Researcher: The target is a bacterial NIPSNAP domain-containing protein: MKAKVVEKVKFAPGKWKEAGALMKNFMEMAQKQGFPPVKIYGFISGGDVVQTLNFVTDWDSLGNMETVMDKMFSDPRMLEMMEKWSNVVESHEVSILKELSPEELGM

The starting binder is a nanobody: QVQLQESGGGLVQPGGSLRLSCAASGTIGRIFLVGWYRQAPGKERELVASIARLGGTLYAESVEGRFTISRDNVKNTLYLQMNSLKPEDTAMYYCRDLYTYSWGQGTQVTVSS

The predicted pose of the binder on its target:
Amino acid sequence: MKAKVVEKVKFAPGKWKEAGALMKNFMEMAQKQGFPPVKIYGFISGGDVVQTLNFVTDWDSLGNMETVMDKMFSDPRMLEMMEKWSNVVESHEVSILKELSPEELGM
Amino acid sequence: QVQLQESGGGLVQPGGSLRLSCAASGTIGRIFLVGWYRQAPGKERELVASIARLGGTLYAESVEGRFTISRDNVKNTLYLQMNSLKPEDTAMYYCRDLYTYSWGQGTQVTVSS
């Protein structure tokens, strides 16, 4: 089953530069570890415009996603970076989405 | 939002054992990475152990071989089996969702004669 992962991240005030450096390191590690391309979206409008980004990855299957993430989360370097990340964000929300067809919705 | 509730702390003699539990609520089966932290008086919180969704684990060097982290997927509950406890293991123990950074309230473990 294909999956779309959306990670909505709100950054702490005054932490943009530190967060930017960490994002670069995350992207480099993710690419090497077999993540699909990461797309980054900001809000143009809505209640989350201030200091909020969406990081989006599209996976061919949930099983592949879980395997890649398990390897990454077993790496002490990744956990060290995630600890630093926790100091620069106010929130980090994760959604896993499935695309639905009109037929699945009775259309 | 996931809510985390720890239990199983208490007073134990050196060399004894305890099993801590962390019940997750709200979003069953969505916890990709969870761990136990501890904080001794006057010290910073430190990672004790973590477990990924498919069972990949990491342990702090000070507890490796003595502590075992595990997960019950049916109950969505996390465990820390602590064996061969030492006075140095005395701390408040916290469950944490390491992917979304949510904390539990903590449970006290005291290892004393």

Where do they meet?

Modeller: Mostly along the target's helices, from Met65 to Ser86, and on strands carrying Glu7, His92, Val94 and Ile96. Numbering is sequential along each chain, not an antibody scheme. The binder's CDR1 places Phe32 and Leu33 against largely hydrophobic side chains, CDR2 meets the target's acidic Glu66 and Asp70, and CDR3 reaches the strands with Tyr99 and Tyr101. Binder Tyr37 and Arg96 make polar contacts with target Glu83.

All structures and binding changes here are a model's predictions, not measurements. Each mutant is built on and compared with the best design so far, the template, which changes only when a mutant improves on it.

Researcher: What does glycine 56 to valine do in CDR2?

Modeller: It is predicted to bind more weakly. The glycine backbone hydrogen-bonds to target Asp70. Valine may disturb that arrangement in this template, but the mutant cannot be placed reliably, so the cause is uncertain.

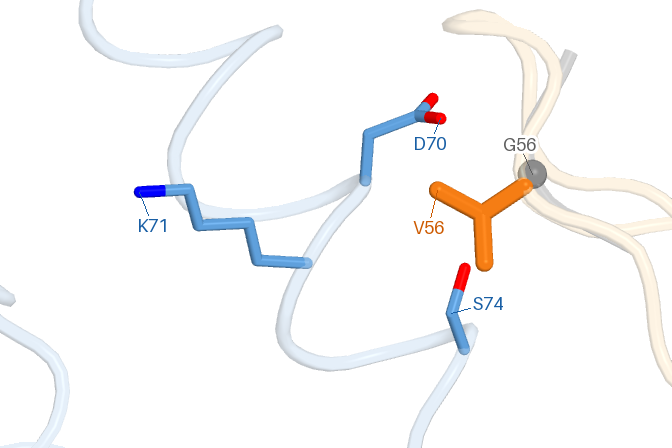
Glycine 56 to valine, overlaid on the template's pose, with the old residue gray, the new one orange, and target Asp70, Lys71 and Ser74 blue. Each close-up shows one of several predicted models, with close polar atoms joined by dashes; the text counts only contacts that most of the models share.

Researcher: And threonine 100 to leucine, in CDR3?

Modeller: That swap is computed to be strongly unfavorable. Threonine only grazes target His92 and Val94, and the mutant has no dependable pose, so the contacts don't explain so large a loss.

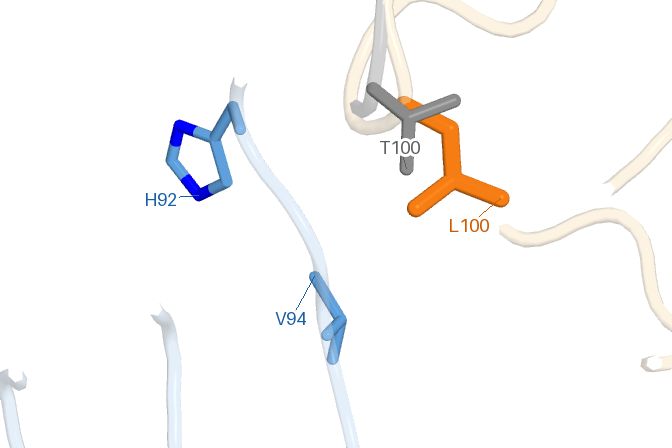
Threonine 100 to leucine, overlaid on the template's pose beside target His92 and Val94.

Researcher: What about leucine 58 to asparagine, tyrosine 99 to asparagine and tyrosine 101 to phenylalanine together?

Modeller: This mutant is predicted to bind much more weakly, and its placement is unclear. In the template, Leu58 lies against target Ser74, Pro76 and Leu79, while Tyr99 hydrogen-bonds to target Glu7 and Tyr101 to the backbone of target Met82. The swaps remove hydrophobic surface and both hydroxyls, but none can be blamed alone.

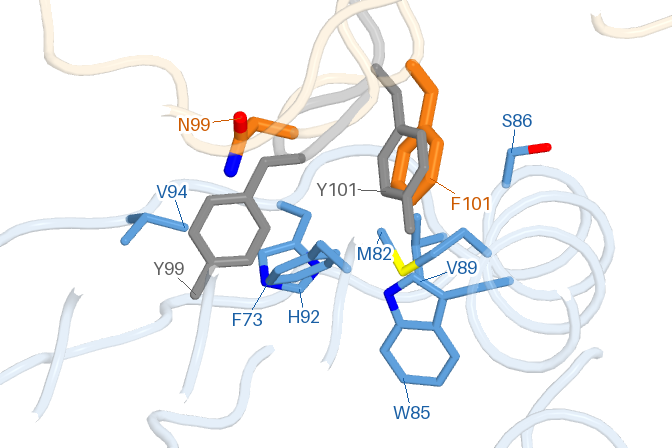
Tyrosine 101 to phenylalanine and tyrosine 99 to asparagine, near target Phe73, Met82, Trp85 and Val94.

Researcher: How does leucine 54 to glutamine fare?

Modeller: It is computed to be very unfavorable. This CDR2 leucine rests against target Glu66, Thr67 and Asp70, with a backbone hydrogen bond to Asp70. No trustworthy pose emerges for glutamine; leucine's compact nonpolar shape may matter despite the polar surroundings.

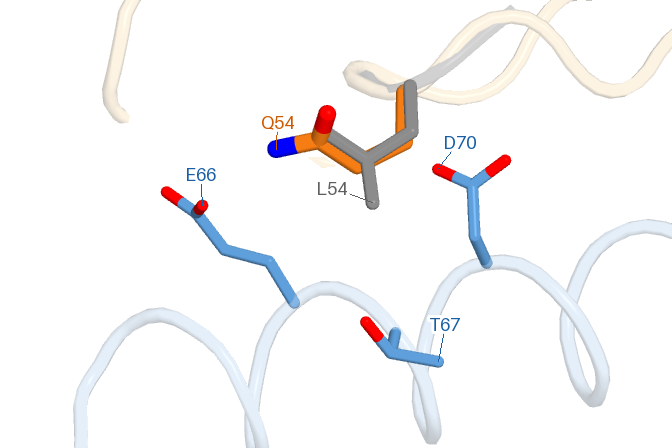
Leucine 54 to glutamine, overlaid on the template's pose by target Glu66, Thr67 and Asp70.

Researcher: Tyrosine 99 to serine, on its own?

Modeller: The mutant is predicted to bind far more weakly. Besides bonding to target Glu7, tyrosine lays its ring against target Phe73 and Val94. Serine is probably too short to do both jobs, though the mutant's geometry is unresolved.

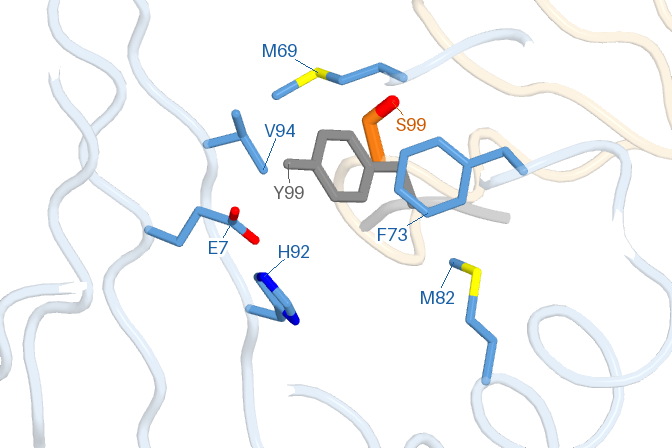
Tyrosine 99 to serine, with target Glu7, Phe73 and Val94.

Researcher: What happens with leucine 54 to arginine?

Modeller: It is computed to be unfavorable. Arginine forms a salt bridge with target Asp70, as does binder Arg53, but leucine's packing against target Glu66 and Thr67 goes. So do the backbone hydrogen bonds from binder positions 53 and 54 to Asp70. The new charge pairs apparently don't repay the lost fit.

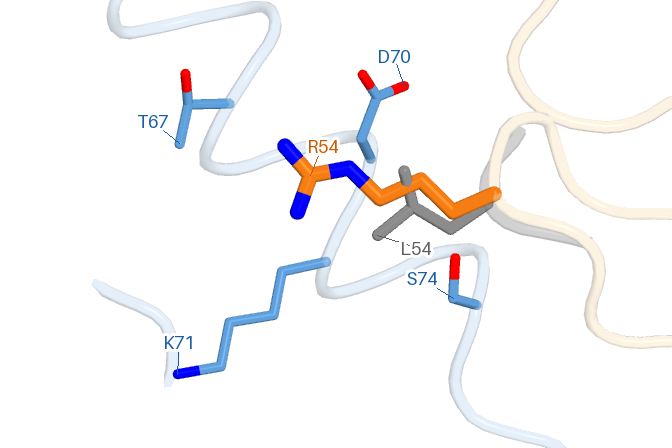
Leucine 54 to arginine, with the template overlaid on the mutant's pose near target Thr67, Asp70 and Lys71.

Researcher: And leucine 33 to tyrosine, in CDR1?

Modeller: That mutant is predicted to bind much more weakly. Leucine sits against target Phe73 and Met82, a greasy spot that may not accommodate a bulky ring. Without a reliable mutant pose, that remains an inference.

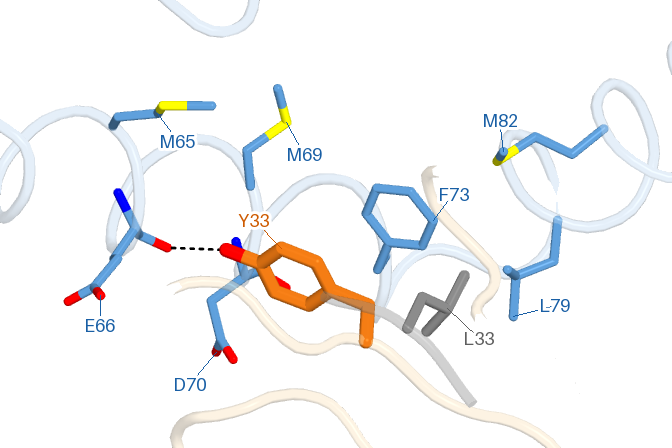
Leucine 33 to tyrosine, among target Met69, Phe73, Leu79 and Met82.

Researcher: What does glycine 56 to arginine give?

Modeller: It is computed to be unfavorable, so the starting design is still the template. Arginine reaches target Ser74 and Pro76 and hydrogen-bonds to the Ser74 backbone. However, glycine's bond to target Asp70 disappears and binder Leu54 and Leu58 lose some packing, which may outweigh the gains.

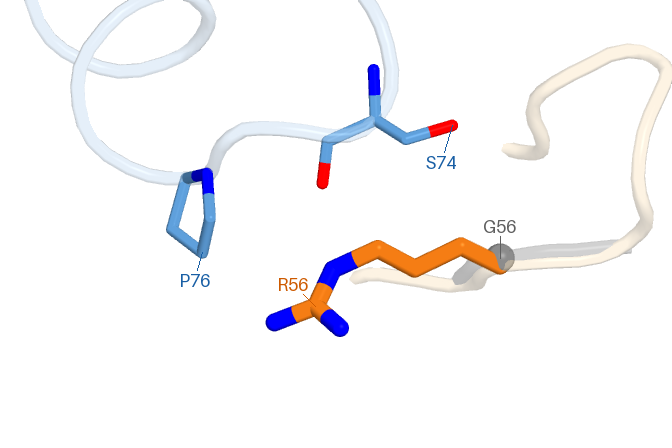
Glycine 56 to arginine, with the template overlaid on the mutant's pose beside target Ser74 and Pro76.

Researcher: How about tyrosine 101 to methionine?

Modeller: It is predicted to bind much more tightly and becomes the template. Methionine gives up the hydrogen bond to the target's Met82 backbone, but keeps contact with Trp85, Ser86 and His92 and adds packing against Met82 and Val89. A flexible nonpolar chain plausibly fits this patch better than a rigid ring. CDR1's contacts shift too: binder Arg30 gains a salt bridge to target Asp70, and binder Phe32 trades target Met65 and Ile96 for Asp70 and Phe73.

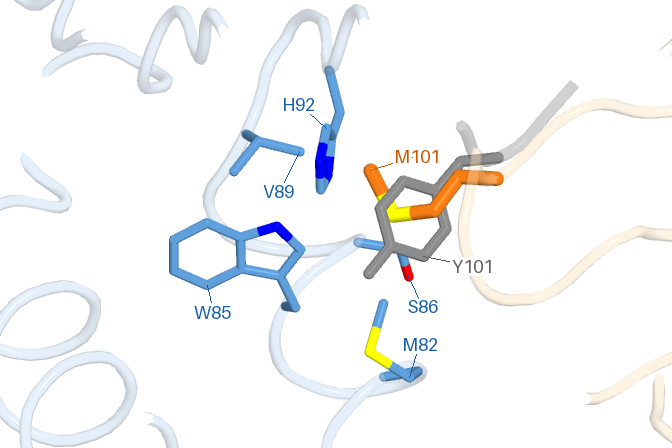
Tyrosine 101 to methionine, with target Met82, Trp85, Ser86, Val89 and His92.

Researcher: On that template, what does phenylalanine 32 to glycine do?

Modeller: The swap is computed to be strongly unfavorable. The ring spans target Glu66, Met69, Asp70 and Phe73, and glycine has no side chain to cover that helical face. That probably explains why no convincing pose remains.

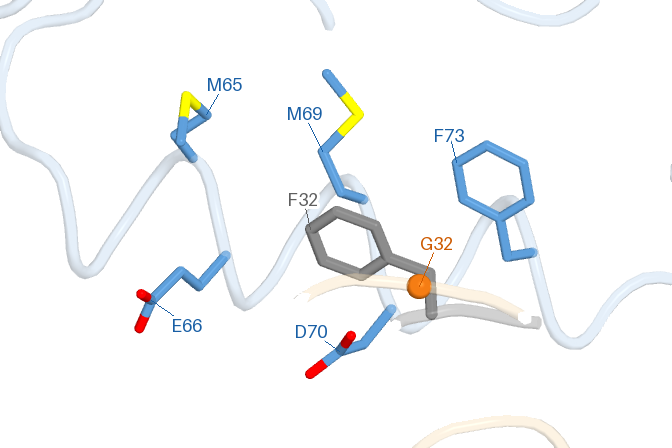
Phenylalanine 32 to glycine, facing target Met65, Glu66, Met69, Asp70 and Phe73.

Researcher: And leucine 54 to phenylalanine?

Modeller: This one is predicted to bind more weakly. Both side chains lean on target Asp70, so the contacts offer little explanation. With glutamine and arginine also falling short, leucine's particular shape seems to matter beyond hydrophobicity alone.

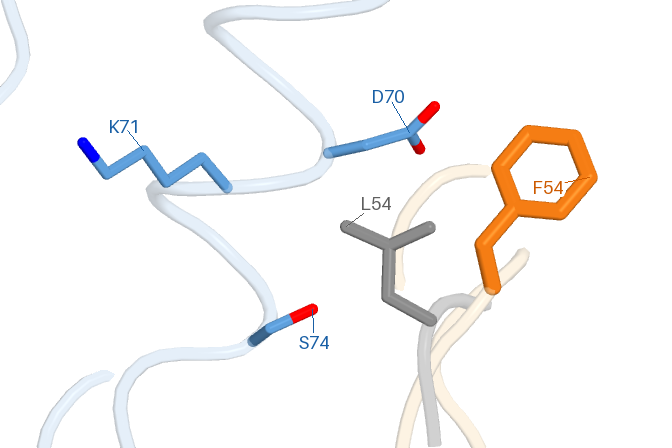
Leucine 54 to phenylalanine, near target Asp70, Lys71 and Ser74.

Researcher: What about arginine 30 to leucine, in CDR1?

Modeller: It is computed to be favorable, and Leu30 joins Met101 in the template. Arginine's salt bridges with target Glu66 and Asp70 give way to leucine's contact with target Ile96. Exposed salt bridges often contribute little because water competes for the charges, so a hydrophobic contact may be worth more here.

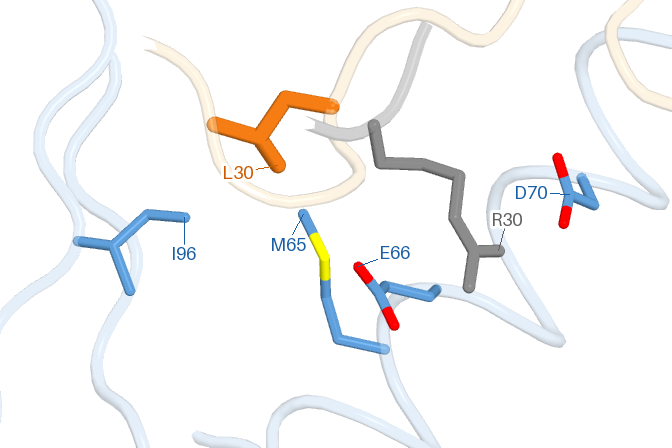
Arginine 30 to leucine, with target Met65, Glu66, Asp70 and Ile96.

Researcher: With Leu30 in place, how does phenylalanine 32 to glycine fare?

Modeller: Again it is predicted to bind far more weakly. The ring's broad contact, now including target Met65, shrinks to a brush with Asp70 and Phe73. Binder Ile28 replaces Leu30 against target Ile96, and binder Ile31 reaches target Met69, but this evidently doesn't compensate.

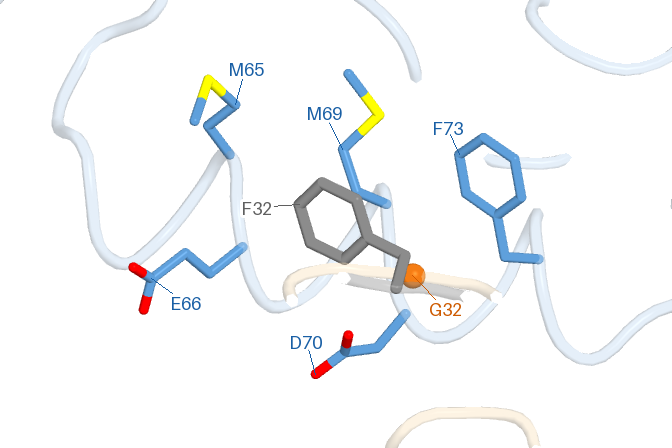
Phenylalanine 32 to glycine, beside target Met65, Met69, Asp70 and Phe73.

Researcher: Leucine 98 to arginine, in CDR3?

Modeller: That is computed to be very unfavorable. Packing against target Leu79 is exchanged for a salt bridge with target Glu83. The likely lesson is that nonpolar cover for Leu79 matters more than this charge pair.

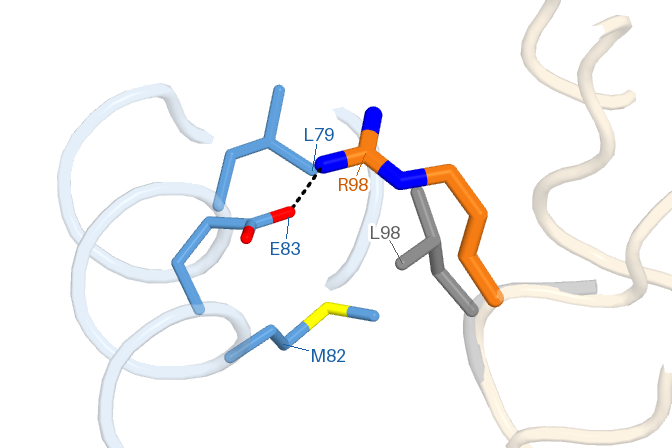
Leucine 98 to arginine, with target Leu79, Met82 and Glu83.

Researcher: What comes of combining glycine 56 to valine, leucine 58 to glutamine and methionine 101 to leucine?

Modeller: The mutant is predicted to bind more tightly, and all three swaps enter the template. Val56 just skims target Ser74, Gln58 keeps leucine's contact with target Leu79, and Leu101 rests on target Met82 and Ser86 without methionine's reach to Trp85, Val89 and His92. These contacts don't explain the gain, and no single swap can be credited. Gly56 has no stable target contact in the preceding template, which may be why valine, unfavorable earlier, is tolerated here.

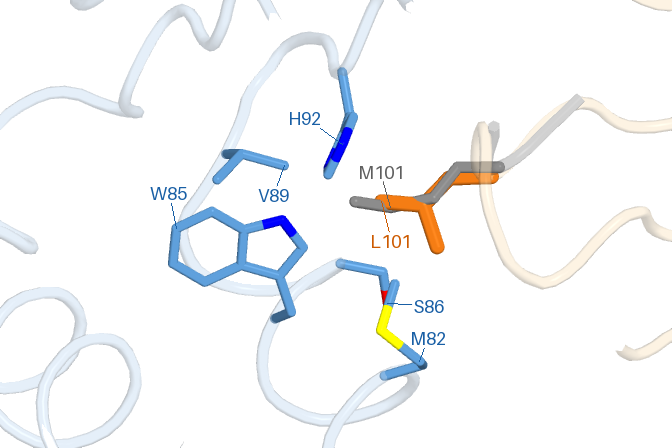
Methionine 101 to leucine, among target Met82, Trp85, Ser86, Val89 and His92.

Researcher: What does tyrosine 99 to serine do in this setting?

Modeller: It is predicted to bind much more weakly. Serine retains contact with target Phe73 but loses the Glu7 hydrogen bond and the packing against Glu7, Met69 and Val94. Binder Gln1 also loses its bond to the target's Val94 backbone. This supports the idea that the position needs tyrosine's reach and ring.

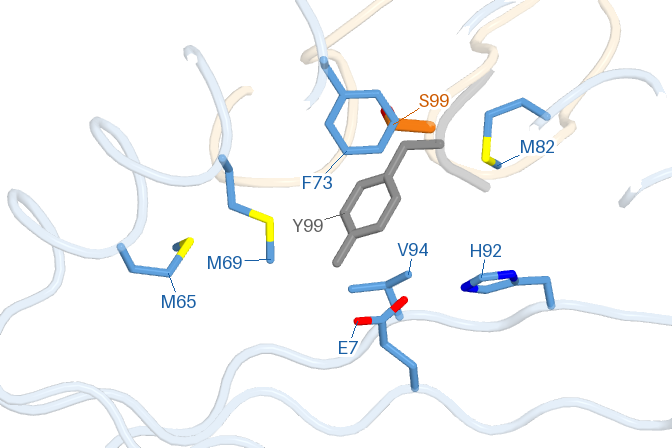
Tyrosine 99 to serine, near target Glu7, Met69, Phe73 and Val94.

Researcher: And leucine 33 to phenylalanine, serine 50 to tryptophan and glutamine 58 to isoleucine?

Modeller: Together they are computed to be strongly unfavorable. All three positions still touch target Leu79, but binder Leu47 loses its contact there, and binder Phe32 loses target Met65. Crowding by the larger rings is plausible, although the swaps' effects cannot be separated.

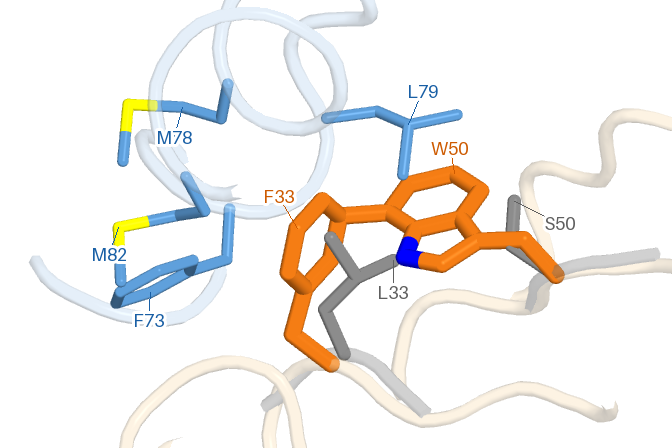
Leucine 33 to phenylalanine and serine 50 to tryptophan, with target Phe73, Met78, Leu79 and Met82.

Researcher: How about alanine 52 to serine, in CDR2?

Modeller: It is predicted to bind about as tightly, so the template keeps alanine. Serine preserves the contact with target Ser74 and adds a hydrogen bond to it, which may merely replace bonds the hydroxyls would make with water.

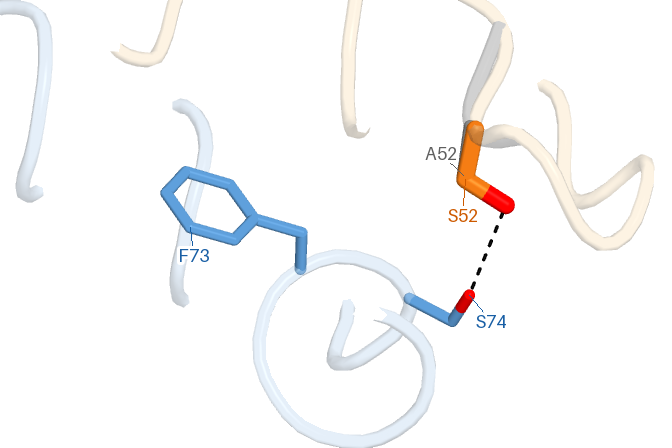
Alanine 52 to serine, beside target Phe73 and Ser74.

Researcher: What does phenylalanine 32 to glycine do on the current template?

Modeller: It is computed to be unfavorable, so phenylalanine stays. Packing across the target's Met65 to Phe73 face again dwindles to faint contact with Asp70 and Phe73. Binder Ile28 picks up target Ile96 and binder Leu54 picks up target Lys71, perhaps softening the loss.

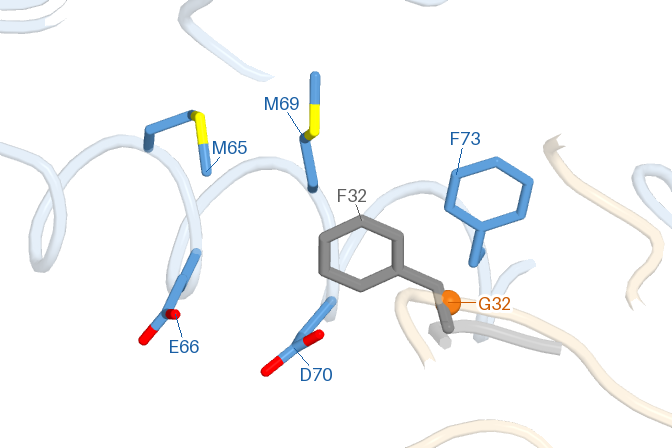
Phenylalanine 32 to glycine, with target Met65, Glu66, Met69, Asp70 and Phe73.

Researcher: Which design is best overall?

Modeller: The one carrying arginine 30 to leucine, glycine 56 to valine, leucine 58 to glutamine and tyrosine 101 to leucine, which is predicted to bind much more tightly than the start: QVQLQESGGGLVQPGGSLRLSCAASGTIGLIFLVGWYRQAPGKERELVASIARLGVTQYAESVEGRFTISRDNVKNTLYLQMNSLKPEDTAMYYCRDLYTLSWGQGTQVTVSS

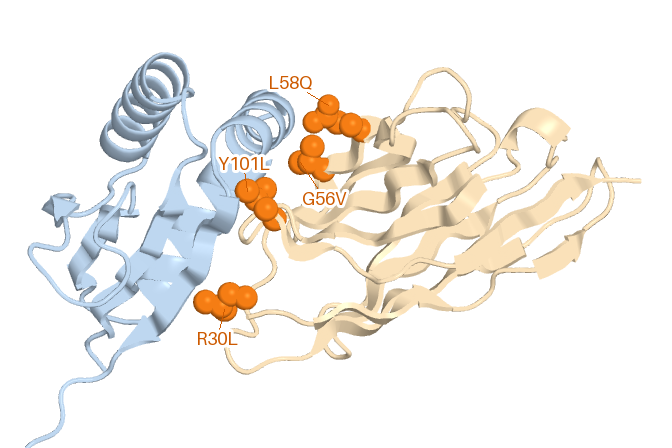
The whole final complex, with the target pale blue, the binder pale orange and side chains that differ from the start as orange spheres.

Researcher: So what does this target want from a binder?

Modeller: The predictions favor two aromatic anchors: Phe32 across the target's Met65 to Phe73 helical face, and Tyr99 against target Met69, Phe73 and Val94, with a hydrogen bond to Glu7. Around them, they favor medium-sized nonpolar side chains: Leu30 at target Ile96, Leu33 and Leu98 at target Leu79, Leu54 beside target Asp70, and methionine or leucine at 101 near target Met82 and Ser86. The best design also pairs Arg53 with target Glu66 and Asp70, and Tyr37 with target Glu83, though no swap tests those binder positions.

The predictions disfavor shrinking either anchor, adding bulky rings near target Phe73 and Leu79, and trading the packing of Leu54 or Leu98 for a salt bridge. On this surface, they reward a well-fitted hydrophobic side chain more than an extra charge pair or hydrogen bond.